Tuning a minibinder against EthD, substitution by substitution

An arginine, with a second arginine as its immediate neighbour, puts a conspicuous positive charge on a helical stretch of EthD, the ethyl tert-butyl ether degradation protein from Spongiibacteraceae. Nonpolar side chains and a polar loop lie nearby. Our binder is an 82-residue helical miniprotein. All structures here are computed, and so is every verdict on whether binding rises, falls or holds steady.

Target sequence: MIKVSLMYPYSPDGKFDHEYYKNRHLPLIQEKMGRSCLKYTIDRGVCGDAPNTNPLYIACCHIYSDSIESFYAGFGPRRREIIADVIHYTNISPQMQISDVV

Starting binder: SEAKRLAREEIEIQKEKLEKLGVDLSEIFKKYPDSQKESALNEIEVTVERKKEIEGKITEEQLEYMLDAVDELFEAFYIIHQ

Predicted starting complex, target first:
Amino acid sequence: MIKVSLMYPYSPDGKFDHEYYKNRHLPLIQEKMGRSCLKYTIDRGVCGDAPNTNPLYIACCHIYSDSIESFYAGFGPRRREIIADVIHYTNISPQMQISDVV
Amino acid sequence: SEAKRLAREEIEIQKEKLEKLGVDLSEIFKKYPDSQKESALNEIEVTVERKKEIEGKITEEQLEYMLDAVDELFEAFYIIHQ
């Protein structure tokens, strides 16, 4: 099992609609990817490594798939529809990483 | 291989199409290291969608033309990384 992480860096000028992300964007991803999306999680950044500090990431999501090939098989055909939705919740460029779940 | 060589040529063709229509590809690719090429391609698509839906700077026909170019970039990069 692998996970695809999208992490949105905190910045003073960044805009991020957490309600849209949770209630619209991630549900859209799950719908479009079908069985290739085993599950997902969503994080709202709280703080860095100490209380009352700015978080490194204002928001993250993690999308779980059986393999990298399975992820791209689900995401690739629907990429336009998923990516077209990004402008509705953020102006932040995410950082992306694929990891093995060990 | 011949497939990877053709894919590199396709990348240059599609990059030129997008640049002619106002997408600063060098700025986007400079922002992302080689291990983040899919993120760069996704940002190209977000940039195109923003030009249409928020800025109103391109027509629906131009949007479809540019999104087709982005699709070709995704396919070409996939071939290169096989």
């Amino acid at each position: 099992m692998i996970k695809v992480s999208l992490m949105y860096p905190y910045s003073p000028d960044g805009k991020f609609d957490h309600e849209y992300y949770k209630n619209r964007h991630l549900p859209l991803i799950q719908e479009k990817m079908g069985r290739s999306c085993l599950k997902y999680t969503i994080d709202r950044g709280v703080c860095g490594d100490a209380p009352n500090t700015n978080p490194l990431y204002i928001a993250c999501c993690h999308i779980y798939s059986d393999s990298i090939e399975s992820f791209y098989a689900g995401f690739g055909p629907r990429r336009r529809e998923i990516i077209a939705d990004v402008i509705h919740y953020t102006n932040i460029s995410p950082q992306m990483q694929i990891s093995d779940v060990v | 291989s011949e497939a990877k060589r053709l894919a590199r040529e396709e990348i240059e063709i599609q990059k030129e199409k997008l640049e002619k229509l106002g997408v600063d590809l060098s700025e986007i690719f400079k922002k992302y290291p080689d291990s983040q090429k899919e993120s760069a391609l996704n940002e190209i698509e977000v940039t195109v969608e923003r030009k249409k839906e928020i800025e109103g700077k391109i027509t629906e026909e131009q949007l479809e033309y540019m999104l087709d170019a982005v699709d070709e970039l995704f396919e070409a990069f996939y071939i290169i990384h096989q």

The target's arginines are Arg79 and Arg80, followed by nonpolar Ile83, Ala84, Val86 and Ile87. The binder meets them with its third and fourth helices. Substitutions are always in the binder, and each candidate is built from and compared with the incumbent, the best design so far.

The first candidate combines p.Gln36Met and p.Asn42Asp. Gln36, in a loop, hydrogen-bonds to the backbone of target Met96, while Asn42, in the third helix, rests against target Ile83. The resulting complex is likely far looser than the starting one. The binder has no reliable placement. Methionine cannot replace the amide's hydrogen bond, and aspartate brings charge to a nonpolar surface, so either could be responsible.

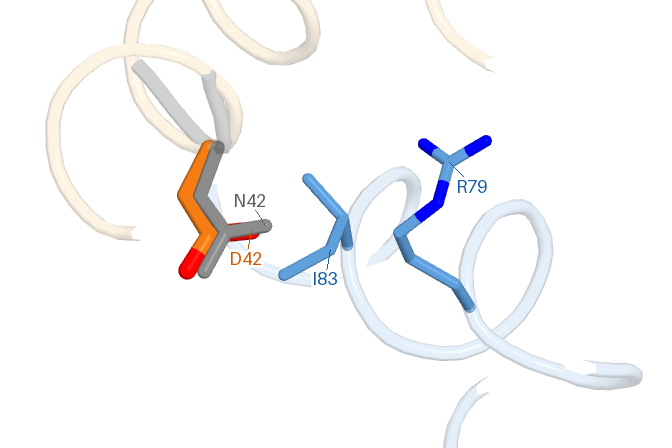
p.Asn42Asp near target Arg79 and Ile83, overlaid on the earlier pose, with the old side chain gray, the new one orange and target residues blue. These views use one predicted model apiece and draw its polar contacts as dashes; only those that persist from model to model count as bonds in the text.

Next come p.Glu49Asn and p.Val70Ile. Glu49, in the third helix, lies against target Ala84 and Ile87, and Val70, in the fourth, grazes target Arg79. Predicted binding goes up, and this candidate becomes the incumbent. Asn49 keeps only the Ala84 contact, and Ile70 still just brushes Arg79. Removing a charge beside nonpolar residues may help, though the two substitutions cannot be separated.

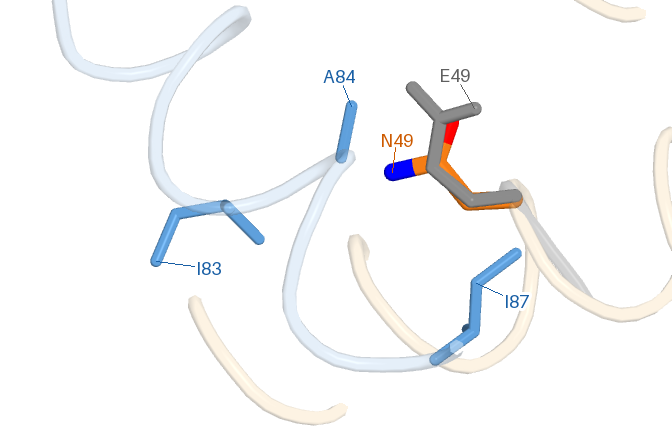
p.Glu49Asn with target Ile83, Ala84 and Ile87.

Now consider p.Glu45Thr with p.Asp71Asn. Glu45 forms a salt bridge with target Arg79 and touches Ile83; Asp71, on the fourth helix, bridges to both target arginines. The modelled hold on the target becomes much looser. No dependable binding geometry emerges, plausibly because two negative charges facing the arginines disappear together.

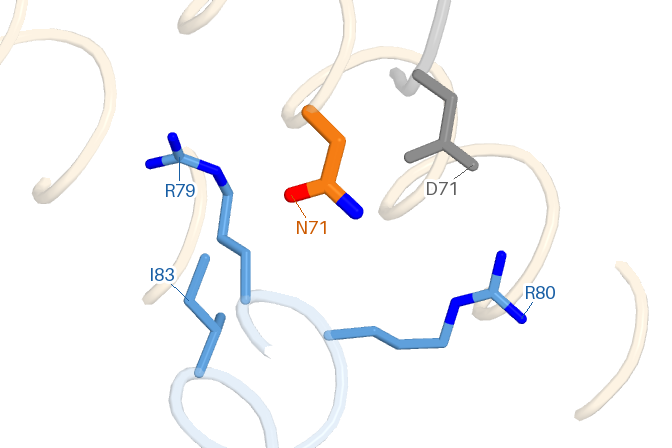
p.Asp71Asn with target Arg79, Arg80 and Ile83.

The substitution p.Phe74Arg replaces a fourth-helix ring that leans on target Arg79. This complex is likely about as tight as the incumbent's, so the incumbent stays. Arg74 still lies along Arg79 despite their like charges, while binder Glu38 loses touch with target Tyr72 and Glu45 loses its salt bridge. Arginines can stack on one another, which may explain the tolerance.

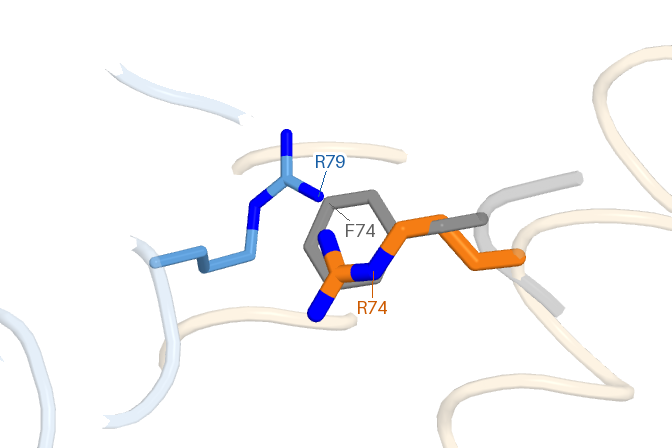
p.Phe74Arg beside target Arg79.

Another candidate pairs p.Ile70Arg with p.Phe74Met, where Ile70 skims target Arg79 and Phe74 rests on it. Computed binding goes down. Arg70 settles against Arg79, Met74 finds no lasting contact, and Glu38 loses its hydrogen bond to target Tyr72, although Glu45 gains contact with Arg80. Lost packing at position 74 may contribute. Repulsion is possible too, but the previous candidate tolerates a positive charge nearby.

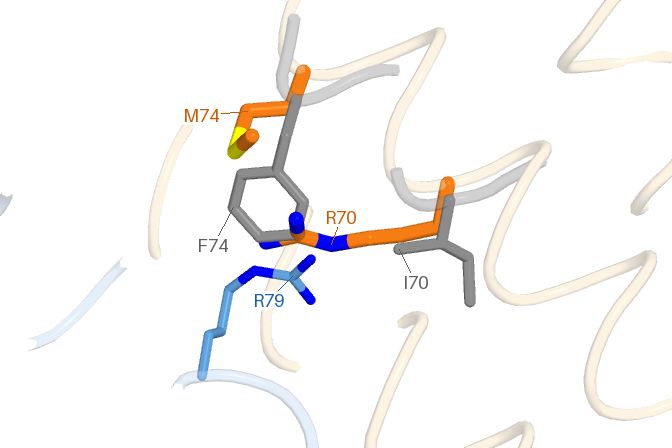
p.Ile70Arg and p.Phe74Met around target Arg79.

With p.Ser35Asp we alter a loop residue that has no stable contact with the target. The predicted effect is a much looser hold. Asp35 makes no lasting contact either, but neighbouring Gln36 loses its hydrogen bond to target Met96. Perhaps the loop is disturbed; the contacts alone do little to explain so large a drop.

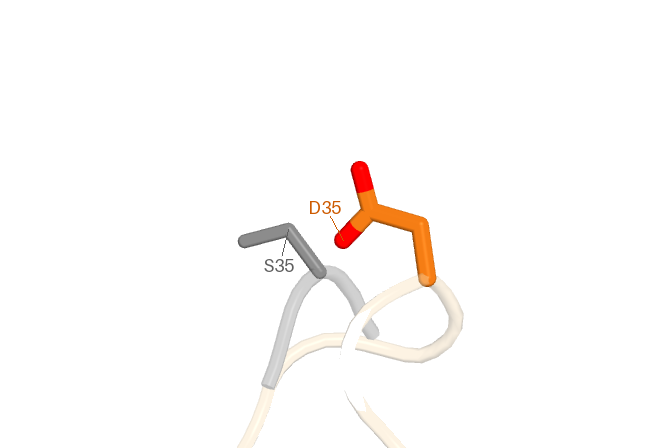
p.Ser35Asp, with no target residue close enough to draw.

Take p.Glu43His and p.Asn49Phe, both in the third helix. Glu43 hydrogen-bonds to Ser93 in the target's loop, and Asn49 touches target Ala84. The complex is likely looser than the incumbent's. His43 keeps the hydrogen bond and packs against Ser93, while Phe49 spreads over Arg80, Ala84 and Ile87. Binder Arg50 reaches target Asn91, and Arg80 gains a salt bridge with Glu45 but loses one with Asp68. The ring may disturb Arg80, though histidine could share the blame. Added contact does not guarantee a better prediction.

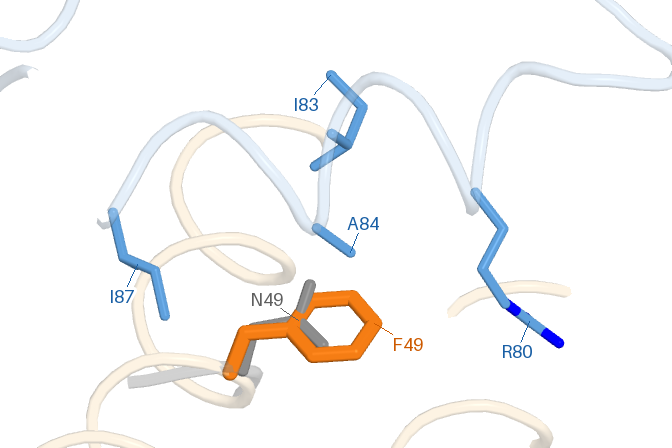
p.Asn49Phe with target Arg80, Ile83, Ala84 and Ile87.

At the end of the third helix, p.Glu53Leu and p.Ile54Val change residues that both lie against target Ile87. Predicted binding falls steeply. Leu53 maintains its contact, but Val54 scarcely reaches Ile87. The shorter side chain may leave a gap, and losing the glutamate may carry its own cost.

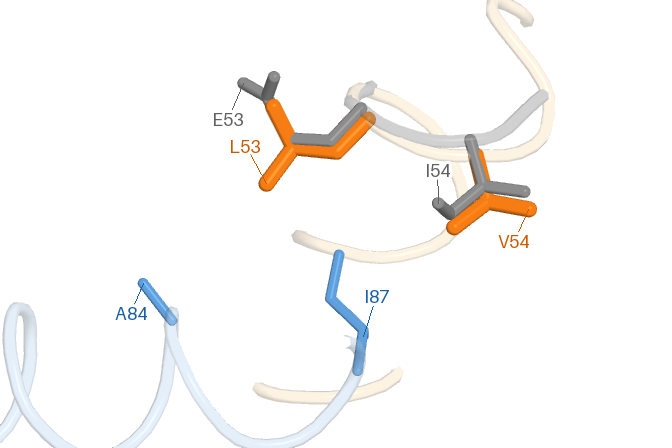
p.Glu53Leu and p.Ile54Val near target Ala84 and Ile87.

The following candidate carries p.Glu43Leu alone, at the position that hydrogen-bonds to target Ser93. Its computed hold is far looser. The binder no longer has a well-defined position. Leucine's side chain cannot hydrogen-bond, which suggests that this spot needs a polar partner for the serine.

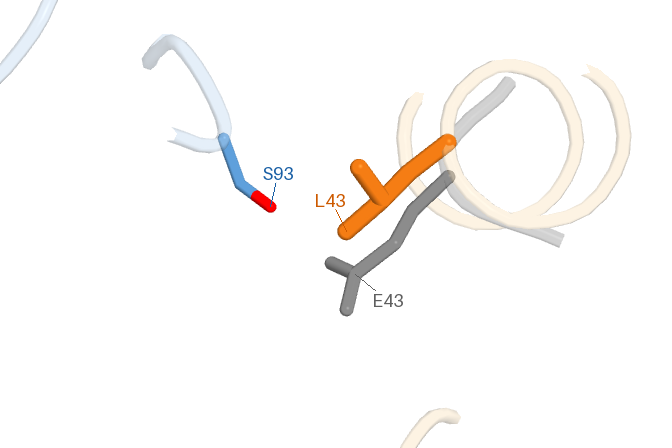
p.Glu43Leu beside target Ser93, overlaid on the earlier pose.

We turn to p.Tyr32His and p.Ser39Ala. Tyr32, in a loop, brushes target Ser93 and Pro94, while Ser39, in the third helix, brushes Met96. The complex is likely much looser than the incumbent's. His32 keeps the same faint contacts, Ala39 grazes Pro94 instead, and Glu43 now packs against Ser93. These small shifts do not account for the loss.

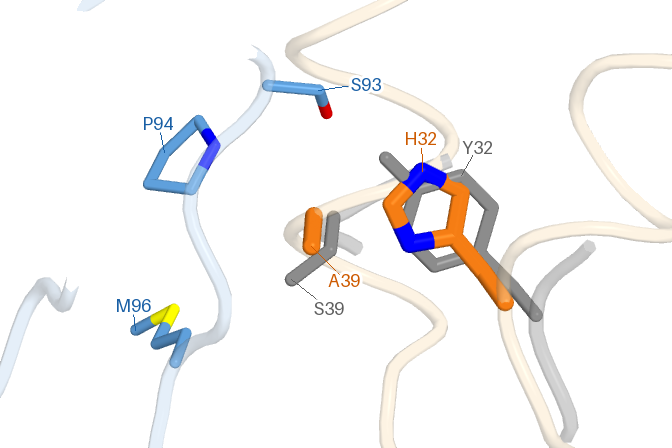
p.Tyr32His and p.Ser39Ala near target Ser93, Pro94 and Met96.

In p.Glu38Tyr, the outgoing third-helix glutamate both hydrogen-bonds to and rests on target Tyr72. Modelled binding is essentially flat, and the incumbent is retained. Tyr38 preserves the packing without the hydrogen bond, so that bond appears dispensable, or else the ring makes up for it.

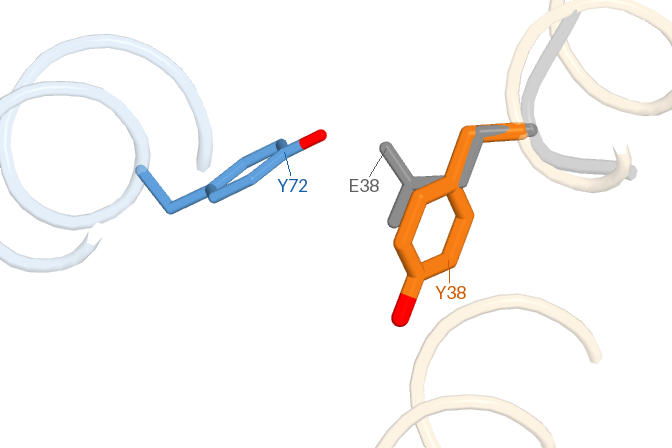
p.Glu38Tyr beside target Tyr72.

Together, p.Glu38Arg and p.Glu43Arg reverse the charges of the binder's hydrogen-bond partners for target Tyr72 and Ser93. The hold is predicted to be far looser. No trustworthy arrangement of the complex is found. Extra positive charge may suit an arginine-bearing site poorly, and since replacing Glu43 alone has already proved costly, position 38 need not be the cause.

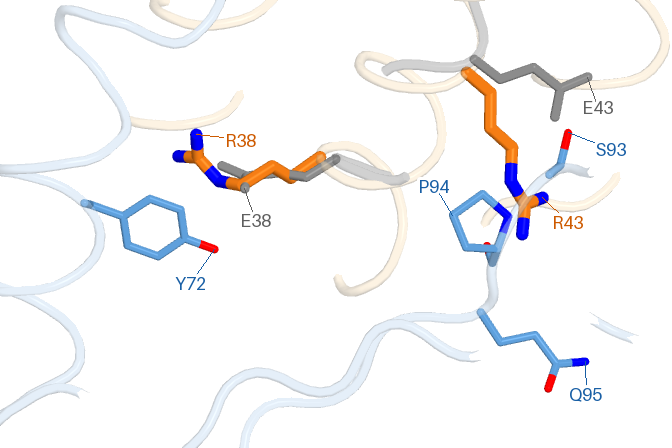
p.Glu38Arg and p.Glu43Arg with target Tyr72, Ser93, Pro94 and Gln95, overlaid on the earlier pose.

Next, p.Glu45Trp replaces the acid that pairs with target Arg79 and touches Ile83. This complex is likely far looser than the incumbent's. The binder's placement becomes uncertain. Bulk may matter, but the candidate with small Thr45 also fares badly, so losing the negative charge is a plausible common thread.

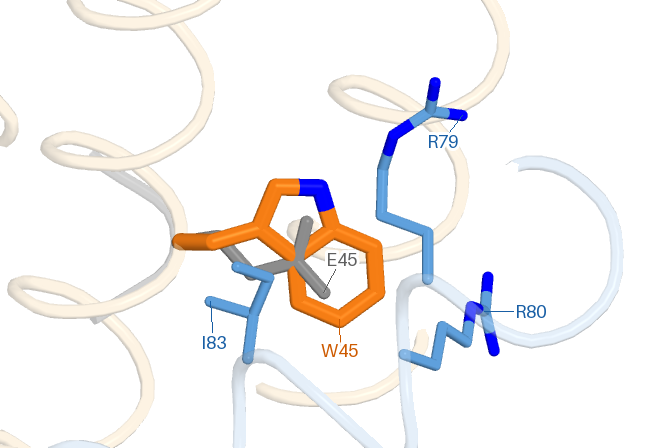
p.Glu45Trp with target Arg79, Arg80 and Ile83.

Now p.Lys57Leu accompanies p.Phe74Arg. Lys57 sits in a loop without lasting target contact, and Phe74 rests on target Arg79. Predicted binding rises, giving a new incumbent. Leu57 has no persistent contact, and Arg74 again lies along Arg79. Gln36 loses its bond to target Met96, and Glu38 leaves Tyr72. Because p.Phe74Arg alone is neutral, the gain seems to require Leu57, by itself or in combination, though the contacts do not show why.

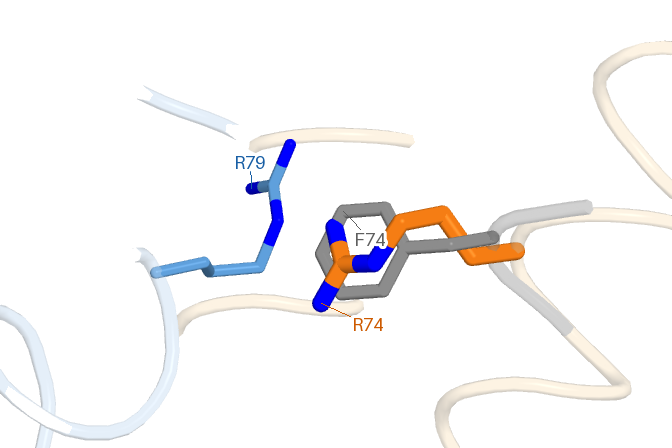
p.Phe74Arg and neighbouring target Arg79.

We then test p.Asn42Phe with p.Glu45Ser. In the incumbent, both outgoing residues touch target Ile83, and Glu45 no longer shows its salt bridge. The modelled hold becomes much looser. Phe42 reaches Ile83, Val86, Pro94 and Met96, Ser45 still touches Ile83, and Glu43 gains packing against Ser93. The ring's broad contact looks suitable, so suspicion falls on removing the acid at position 45 again.

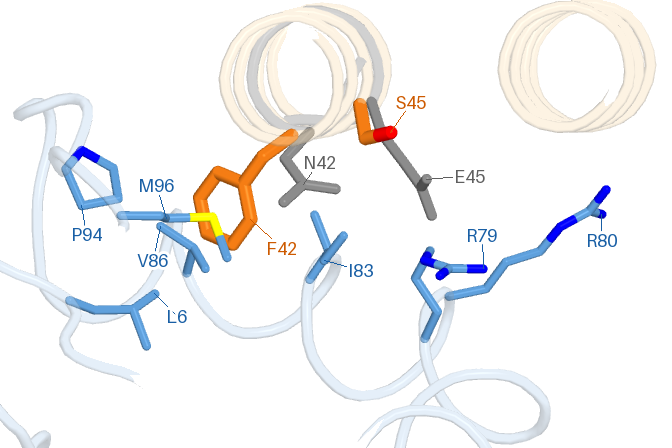
p.Asn42Phe and p.Glu45Ser amid target Leu6, Arg79, Arg80, Ile83, Val86, Pro94 and Met96.

Consider p.Arg50Val with p.Asp68Trp. Arg50, in the third helix, lies on target Ile87 and hydrogen-bonds to the backbone of Thr90; Asp68, in the fourth, forms a salt bridge with Arg80. The complex is likely far looser than the incumbent's. No convincing docked structure results. Neither replacement can reproduce the original polar interaction, so either or both may be responsible.

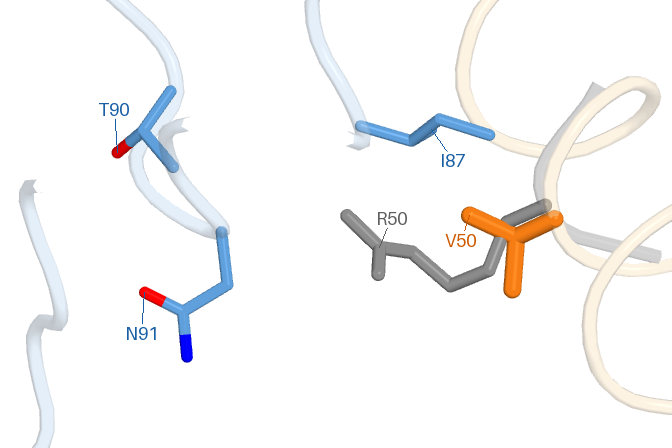
p.Arg50Val with target Ile87, Thr90 and Asn91, overlaid on the earlier pose.

Here p.Asn42Phe stands alone, replacing the amide that touches target Ile83. Computed binding goes up, and the candidate becomes the incumbent. Phe42 covers Ile83, Val86, Pro94 and Met96, a nonpolar patch that a ring probably fills better than asparagine. The earlier pairing differs only by Ser45, which ties that loss to p.Glu45Ser. The glutamate may attract the target's arginines even without a steady salt bridge.

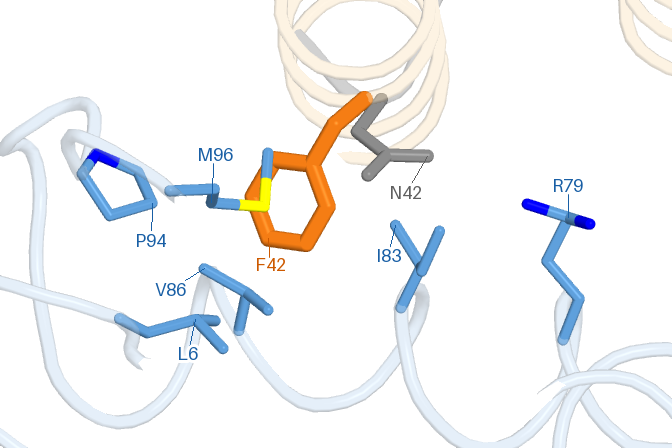
p.Asn42Phe amid target Leu6, Arg79, Ile83, Val86, Pro94 and Met96.

This incumbent is the best design overall, predicted to bind far better than the start and modelled with a confident interface. It carries p.Asn42Phe, p.Glu49Asn, p.Lys57Leu, p.Val70Ile and p.Phe74Arg.

Final binder: SEAKRLAREEIEIQKEKLEKLGVDLSEIFKKYPDSQKESALFEIEVTVNRKKEIEGLITEEQLEYMLDAIDELREAFYIIHQ

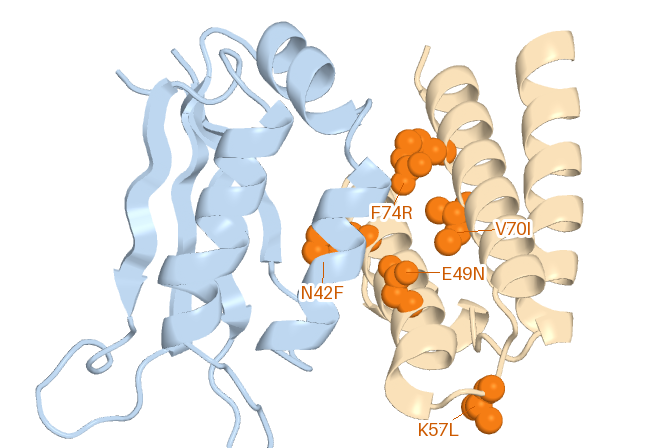
The final complex, with the target pale blue, the binder pale orange and side chains that differ from the start as orange spheres.

The predictions favor a binder that answers the target's arginines with acids. In the final model, Glu64, Asp68 and Asp71 pair with target Arg80, which Leu67 also contacts, and Glu38 pairs with Arg79. Glutamate is preferred at position 45, while position 74 accepts phenylalanine or arginine against Arg79.

On the nonpolar surface, they favor an aromatic ring at position 42, Val46 against target Val86, modest Asn49 by Ala84, and Glu53 and Ile54 against Ile87. The target's loop calls for hydrogen bonding, from Glu43 to Ser93 and from Arg50 to the Thr90 backbone. The models argue against replacing Glu43 or Glu45, stripping the acids that face Arg80, or assuming that peripheral positions such as 32, 35 and 39 are free to change.